Designing a nanobody against YebG

An exposed edge of a β-strand poses a double chemical problem: its backbone groups need hydrogen-bond partners, while the greasy side chains nearby need shelter from water. The target here, damage-inducible protein YebG from Gammaproteobacteria, offers such a strand, with loops and helices alongside. All structures and binding outcomes described below are computed, not measured.

Target sequence: MAVTALYFSDRDGQDMALKNPDKMLFTTKAEADARDKMLELSEEIMVFLQRRVDNLPDELAEQCALAIAEERDLFQKALKKPELLNEDAE

Starting nanobody: QVQLQESGGGLVQAGGSLRLSCAASGNTFDILLVGWYRQAPGKERELVASILFVGFTYYADSVKGRFTISRDNAKNTVYLQMNSLKPEDTAVYYCAAANELTIRGGKIYLDPYDYWGQGTQVTVSS

Predicted structure:
Amino acid sequence: MAVTALYFSDRDGQDMALKNPDKMLFTTKAEADARDKMLELSEEIMVFLQRRVDNLPDELAEQCALAIAEERDLFQKALKKPELLNEDAE
Amino acid sequence: QVQLQESGGGLVQAGGSLRLSCAASGNTFDILLVGWYRQAPGKERELVASILFVGFTYYADSVKGRFTISRDNAKNTVYLQMNSLKPEDTAVYYCAAANELTIRGGKIYLDPYDYWGQGTQVTVSS
């Protein structure tokens, strides 16, 4: 089956996807959708952090939010077992 | 507007290697996508590999790990390095190019290629 399109998340945008093809261009819609959902979560976490933490700079909030969103499954498990967040720190 | 000329085909024994070249001439500054297709007798033409102007590469499953597409912008040439060749790789290989991308709704459409070369025969003997 021939590839007829490449996919990217609209949250990354056309220009960033073309400049960062290794990270932001995909041959399947599912991969692009997965990244899109991760970025959507990251945006919400960023807003949440800036609402709850006074004077949190945008760049730092974005970095923290992205780090958390990238590990959403780990954080979900950690709700019941918090030590999982740092189990590999040893 | 763009002329494509393939070279480098020929007869090779199974397990051998060939490097195909696709030289572009004419208005080459706007070429955004180059692909290699192949067509064996009695079969449909199939995409083998492609390279987007930003360096993204695609390979068909049947050639992954054996074929490498690359580009030399100074020479306006795209290469297909074919290693570990098998008799089933026997086909006429075509170079194709596109000078427009359609981008809509989170998709970069690989529109039908606008320019095609005449083809170069690759024959892999057992």
């Amino acid at each position: 089956m021939a590839v007829t399109a490449l996919y990217f998340s609209d949250r990354d945008g056309q220009d960033m996807a073309l400049k960062n093809p290794d990270k932001m261009l995909f041959t399947t819609k599912a991969e692009a959708d997965a990244r899109d959902k991760m970025l959507e979560l990251s945006e919400e976490i960023m807003v949440f952090l800036q609402r709850r933490v006074d004077n949190l700079p945008d760049e730092l909030a974005e970095q923290c939010a992205l780090a958390i969103a990238e590990e959403r499954d780990l954080f979900q498990k950690a709700l019941k077992k918090p030590e999982l967040l740092n189990e590999d720190a040893e | 507007q763009v002329q494509l000329q393939e070279s480098g085909g020929g007869l090779v024994q199974a397990g051998g290697s060939l490097r195909l070249s696709c030289a572009a001439s004419g208005n080459t500054f706007d070429i955004l996508l180059v692909g290699w297709y192949r067509q064996a007798p009695g079969k449909e033409r199939e995409l083998v590999a492609s390279i987007l102007f930003v360096g993204f590469t695609y390979y068909a499953d049947s050639v992954k790990g054996r074929f490498t597409i690359s580009r030399d912008n100074a020479k306006n040439t795209v290469y297909l390095q074919m290693n570990s060749l098998k008799p089933e790789d026997t086909a006429v290989y075509y170079c194709a190019a596109a000078n427009e991308l359609t981008i809509r709704g989170g998709k970069i459409y690989l529109d039908p290629y606008d320019y095609w070369g005449q083809g170069t025969q690759v024959t892999v003997s057992s």

Residues are numbered sequentially along each chain, without an antibody numbering scheme. At the outset, the binder's CDR3 loop lies along the target strand, with Gly106, Ile108 and Leu110 hydrogen-bonding, backbone to backbone, to target Phe8, Leu6 and Thr4 respectively. CDR2 rests against target Val3, Leu6, Pro21 and Leu25. All substitutions are in the binder, and each variant is compared with the parent sequence, the best design up to that point.

The first variant combines p.Tyr58Arg in CDR2 with p.Ile103Phe and p.Leu110Asp in CDR3, and is expected to be a weaker binder. No reliable binding arrangement emerges. In the parent, Tyr58 touches target Val3, Ile103 meets Phe8 and Gln14, and Leu110 covers Thr4, Ala5 and Leu6. Placing charges against largely nonpolar surface is a plausible cost.

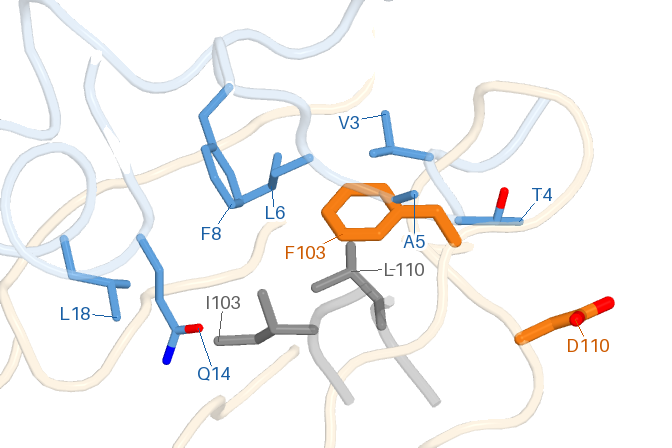
Substitutions p.Ile103Phe and p.Leu110Asp laid onto the parent's pose near target Thr4, Leu6 and Phe8, with old side chains gray, new ones orange and target residues blue. Only one of the repeated predictions is pictured each time, with dashes for its possible hydrogen bonds; the text goes by what most predictions agree on, which may be fewer bonds.

Together, p.Val34Asn in CDR1 and p.Tyr109Ile and p.Asp111Gly in CDR3 are predicted to boost binding. Tyr109 only grazes target Thr4 and Ala5, whereas isoleucine settles against Val3, a natural hydrophobic partner. Binder Leu47, in the framework, also gains contact with target Thr4, and Leu52 with Leu6. Positions 34 and 111 make no lasting contact before or after, though indirect effects remain possible. All three substitutions enter the parent sequence.

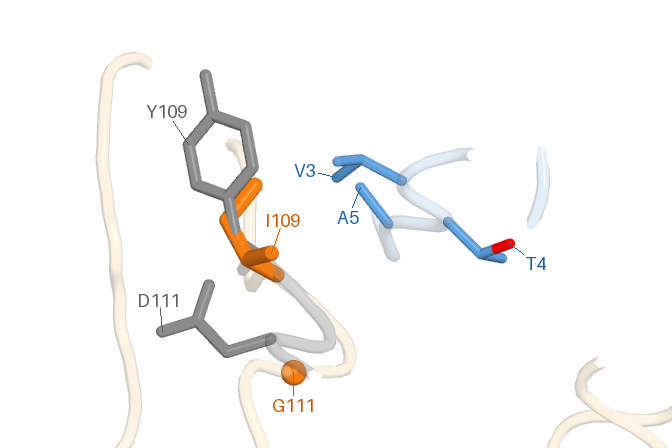
Substitutions p.Tyr109Ile and p.Asp111Gly beside target Val3, Thr4 and Ala5.

A variant carrying p.Leu52Asn, p.Tyr58Val, p.Lys107Ile and p.Ile108Leu is expected to be a much weaker binder. It cannot be placed on the target with confidence. The parent's Leu52 contacts target Leu6, Tyr58 now contacts Thr4, Lys107 lies against Ala5 and Tyr7, and Ile108 fits among Phe8, Leu18 and Leu25. Reshaping so much packing at once may be the trouble.

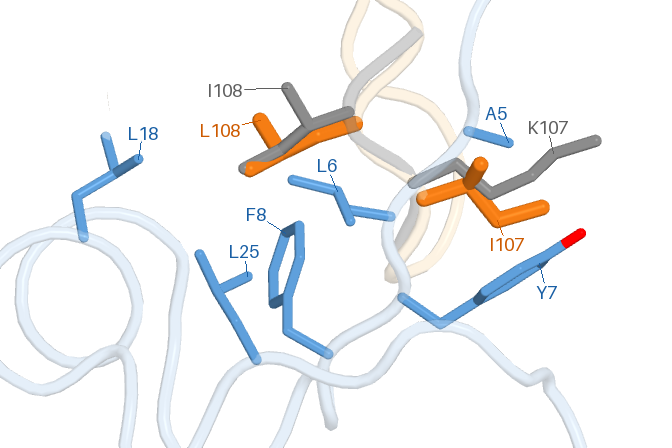
Substitutions p.Ile108Leu and p.Lys107Ile near target Tyr7, Phe8, Leu18 and Leu25.

Within CDR3, p.Gly105Leu, p.Ile108Val and p.Ile109Val are jointly predicted to diminish binding sharply. The model finds no dependable pose. Each valine is one carbon shorter than isoleucine, which could loosen the fit against target Phe8, Leu18 and Leu25 at position 108, and Val3 at 109. Gly105 scarcely touches target Asp10, but its flexibility may help the loop turn.

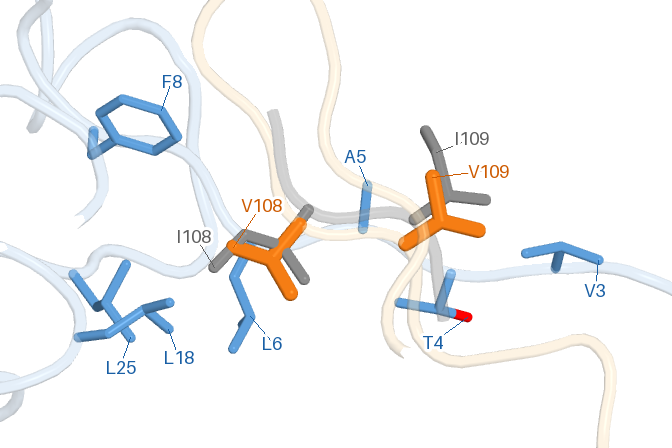
Substitutions p.Ile108Val and p.Ile109Val with target Val3, Phe8, Leu18 and Leu25.

With p.Val54His, p.Tyr58Gly and p.Gly106Tyr, the nanobody is expected to be a far weaker binder. Its position is uncertain. Histidine replaces a nonpolar contact with target Pro21, and glycine removes the side chain touching Thr4. Tyrosine may crowd the spot where Gly106 bonds to the target's Phe8 backbone.

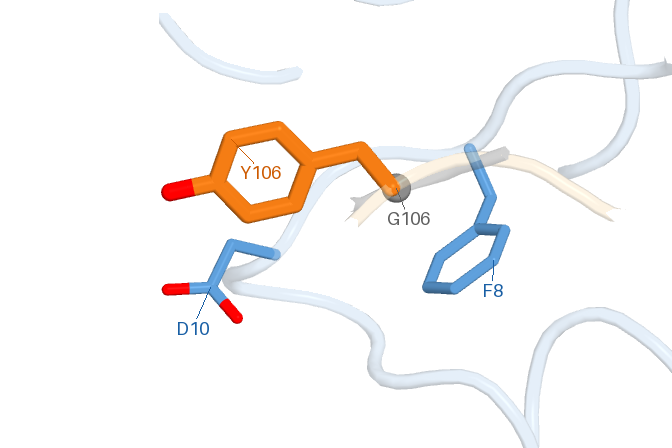
Substitution p.Gly106Tyr beside target Phe8 and Asp10.

The combination of p.Phe53Leu, p.Ile108Met and p.Leu110Ile is predicted to diminish binding greatly. No convincing complex forms. Phe53 only brushes target Leu18, but Ile108 and Leu110 both bond to the target strand and pack around it. Since all three replacements remain hydrophobic, shape seems to matter as well as greasiness.

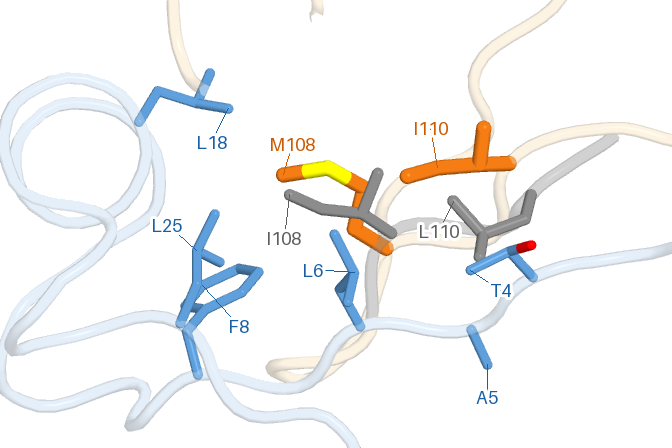
Substitutions p.Ile108Met and p.Leu110Ile near target Thr4, Leu6, Phe8 and Leu25.

Introducing p.Asn99Asp, p.Gly106Ser and p.Lys107Ala into CDR3 gives what is expected to be a stronger binder. Serine keeps the backbone bond to target Phe8 and adds packing against that residue. Alanine retains lysine's contact with target Tyr7 while giving up Ala5, suggesting that the long, charged chain is dispensable. Residue 99 has no persistent target contact in either form. The three are carried forward together.

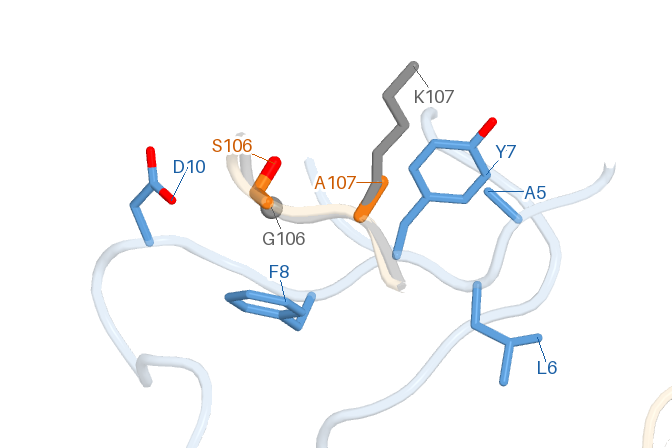
Substitutions p.Gly106Ser and p.Lys107Ala beside target Ala5, Tyr7 and Phe8.

Next, p.Tyr58Ser, p.Leu101Met, p.Ile109Thr and p.Leu110Met are predicted to diminish binding severely. The nanobody shifts on the target. Ser58 loses target Thr4, Thr109 leaves Val3, and Met110 keeps its backbone bond to Thr4 but packs only against Leu6. Binder Leu47 and Phe56 also lose Thr4 and Pro21, respectively. Met101 engages target Leu18 more fully than leucine does, apparently too little compensation.

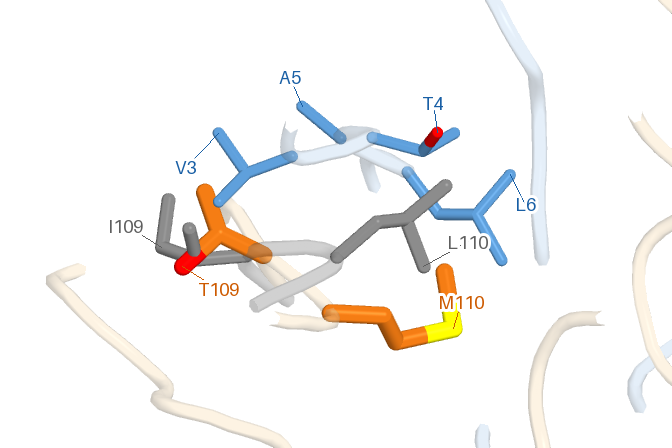
Substitutions p.Leu110Met and p.Ile109Thr alongside target Val3 through Leu6.

A much weaker binder is expected from p.Tyr58Ile, p.Gly105Tyr, p.Ser106Pro and p.Ile109Leu. The calculation yields no trustworthy placement. Proline lacks an amide hydrogen and restricts the backbone, so it could disrupt the pairing of residue 106 with target Phe8. Added bulk at 105 and altered side chains facing target Thr4 and Val3 may contribute.

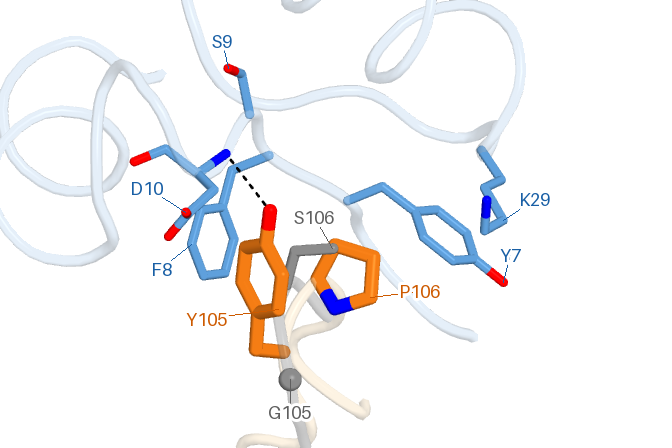
Substitutions p.Ser106Pro and p.Gly105Tyr near target Tyr7, Phe8 and Asp10.

The set p.Phe53Val, p.Val54Leu, p.Ala107Tyr and p.Ile108Val is predicted to diminish binding substantially. The pose is unresolved. In the parent, residues 53 and 54 lie by target Leu18 and Pro21, Ala107 meets Tyr7, and Ile108 packs against Phe8 and Leu18. Shortening 108 is again a suspect, although no single substitution can be blamed.

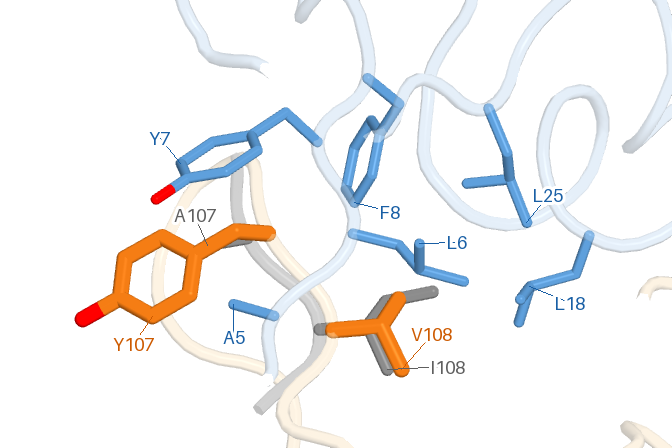
Substitutions p.Ile108Val and p.Ala107Tyr with target Tyr7, Phe8 and Leu18.

Combining p.Asp30Asn and p.Leu32Lys in CDR1 with p.Pro112Val in CDR3 leaves predicted binding essentially unchanged. None of these positions holds a steady target contact, before or after. Elsewhere, binder Leu110 gains target Ala5, while Phe56 loses Thr27 and Ile108 loses Leu18. The parent sequence is retained.

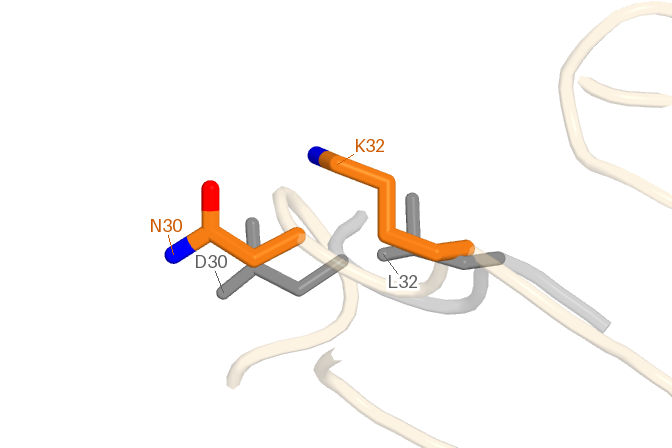
Substitutions p.Asp30Asn and p.Leu32Lys, with no target residue close enough to be drawn.

Joining p.Leu32Lys to p.Phe53Tyr, p.Val54Leu and p.Phe56Gly in CDR2 is predicted to boost binding. Residue 54 moves from target Pro21 to Leu18 and Lys19, where leucine's longer reach may suit the helix surface. Gly56 merely skims Pro21, abandoning phenylalanine's packing on target Leu6, Pro21, Leu25 and Thr27. Tyr53 still grazes target Leu18, and Lys32 makes no steady contact. Binder Leu110 gains target Ala5 as Leu52 loses Leu6. Contacts alone do not explain the gain, but removing the ring may let CDR2 settle differently. All four join the parent sequence.

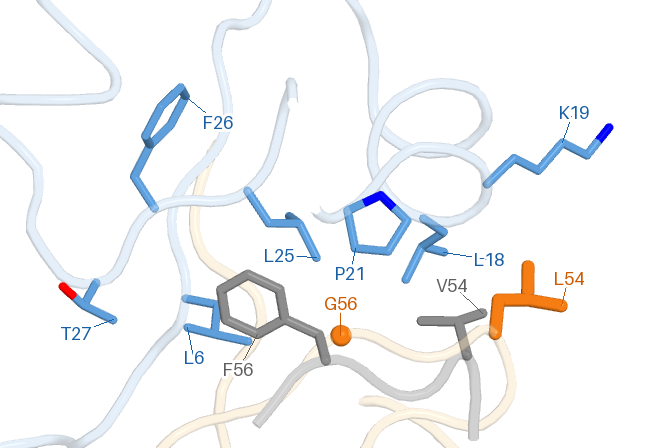
Substitutions p.Phe56Gly and p.Val54Leu near target Leu18, Lys19, Pro21 and Leu25.

The variant bearing p.Ile103Asn, p.Ile109Leu and p.Leu110Tyr is expected to be a far weaker binder. It has no well-defined pose. Polar asparagine is probably a poor replacement for isoleucine against target Phe8 and Gln14. Leucine changes the branching beside target Val3, and tyrosine may not fit Leu110's place over Thr4, Ala5 and Leu6.

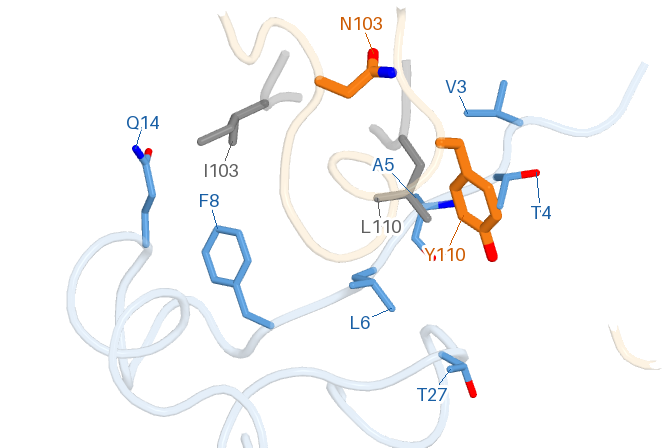
Substitutions p.Leu110Tyr and p.Ile103Asn laid onto the parent's pose near target Thr4, Leu6, Phe8 and Gln14.

When p.Leu54Asn and p.Leu101Ala accompany p.Leu110Tyr, they are predicted to diminish binding steeply. No credible arrangement is found. Both Leu54 and Leu101 pack against target Leu18 in the parent, so a polar amide and a short methyl group would likely leave it poorly covered. Tyrosine at 110 raises the same question of fit.

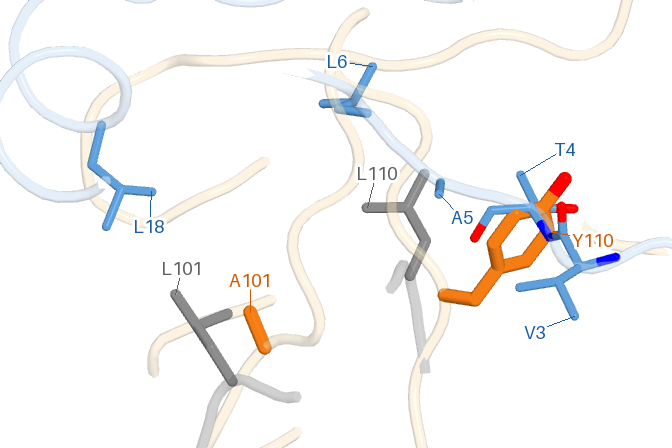
Substitutions p.Leu110Tyr and p.Leu101Ala laid onto the parent's pose near target Thr4, Leu6 and Leu18.

With p.Ile103Leu, p.Ser106Lys and p.Ala107Tyr, a much weaker binder is expected. Leu103 keeps target Gln14 but loses Phe8. Lys106 preserves the backbone bond, yet its packing moves from Phe8 to Asp10. Tyr107 adds target Ala5 to the Tyr7 contact. Losing two contacts with the Phe8 ring plausibly outweighs these additions.

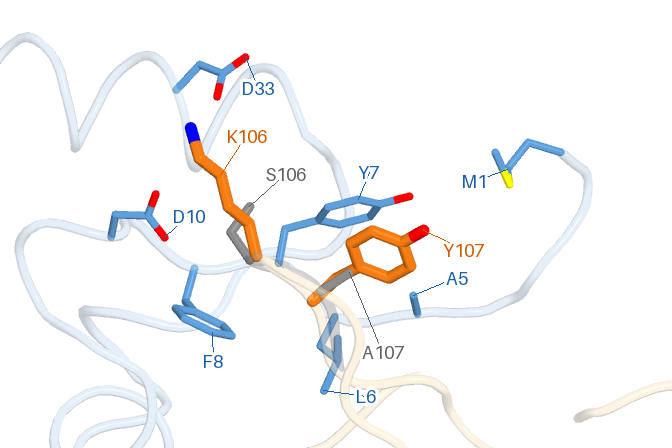
Substitutions p.Ser106Lys and p.Ala107Tyr with target Ala5, Tyr7, Phe8 and Asp10.

Taken together, p.Gly56Phe, p.Thr57Lys and p.Ala107Tyr are predicted to diminish binding considerably. Phe56 recovers target Leu6, Pro21 and Leu25, Tyr107 touches Ala5 and Tyr7, and Lys57 loses threonine's faint contact with Leu6. Binder Leu52 regains target Leu6, while Leu110 loses Ala5. The extra contacts leave the decline unexplained, although every variant with tyrosine at 107 fares poorly.

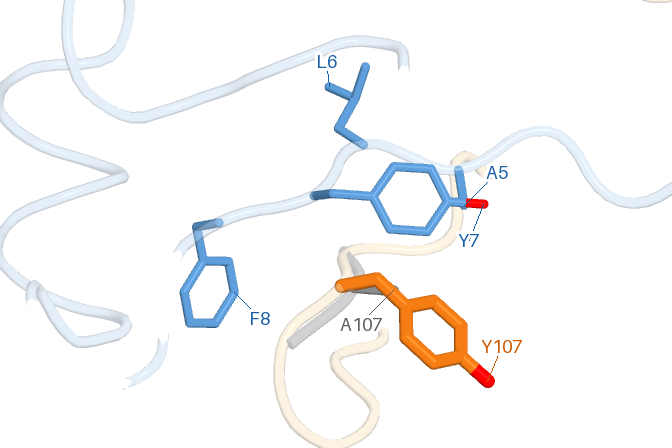
Substitution p.Ala107Tyr beside target Ala5, Leu6, Tyr7 and Phe8.

The best design is therefore the variant that introduced p.Leu32Lys, p.Phe53Tyr, p.Val54Leu and p.Phe56Gly. It also inherits p.Val34Asn, p.Asn99Asp, p.Gly106Ser, p.Lys107Ala, p.Tyr109Ile and p.Asp111Gly. It is expected to be a much stronger binder than the starting nanobody, with moderate confidence in its modelled interface.

Final sequence: QVQLQESGGGLVQAGGSLRLSCAASGNTFDIKLNGWYRQAPGKERELVASILYLGGTYYADSVKGRFTISRDNAKNTVYLQMNSLKPEDTAVYYCAAADELTIRGSAIILGPYDYWGQGTQVTVSS

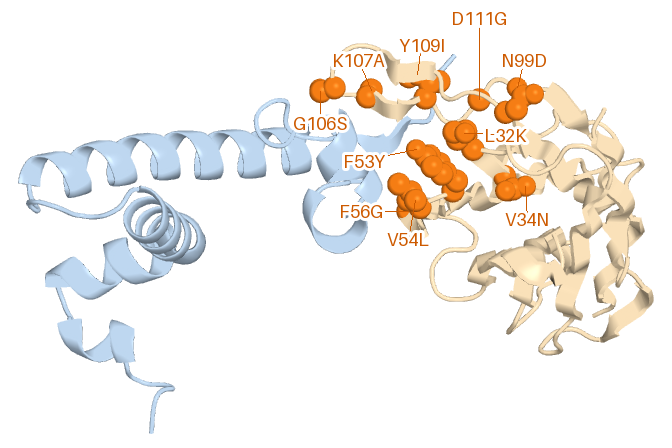
The whole final complex, with the target pale blue, the binder pale orange and side chains that differ from the start shown as orange spheres.

The predictions favor a CDR3 that pairs with the target backbone at Phe8, Leu6 and Thr4, through binder positions 106, 108 and 110. Small side chains suit 106 and 107, with serine against target Phe8 and alanine against Tyr7. Branched hydrophobic residues supply most of the remaining packing: Ile103 on target Phe8 and Gln14, Ile108 on Phe8, Leu18 and Leu25, Ile109 on Val3, and Leu110 on Thr4 through Leu6. Around them, binder Leu54 and Leu101 cover target Leu18, Leu47 and Tyr58 meet Thr4, and glycine is favored over phenylalanine at 56.

Because substitutions always come in groups, these preferences are inferences. The predictions argue against bulk at 105 and 106, proline at 106, tyrosine at 107, polar residues at the hydrophobic contacts, and replacing Tyr58, Ile103, Ile108 or Leu110, even with a close chemical relative.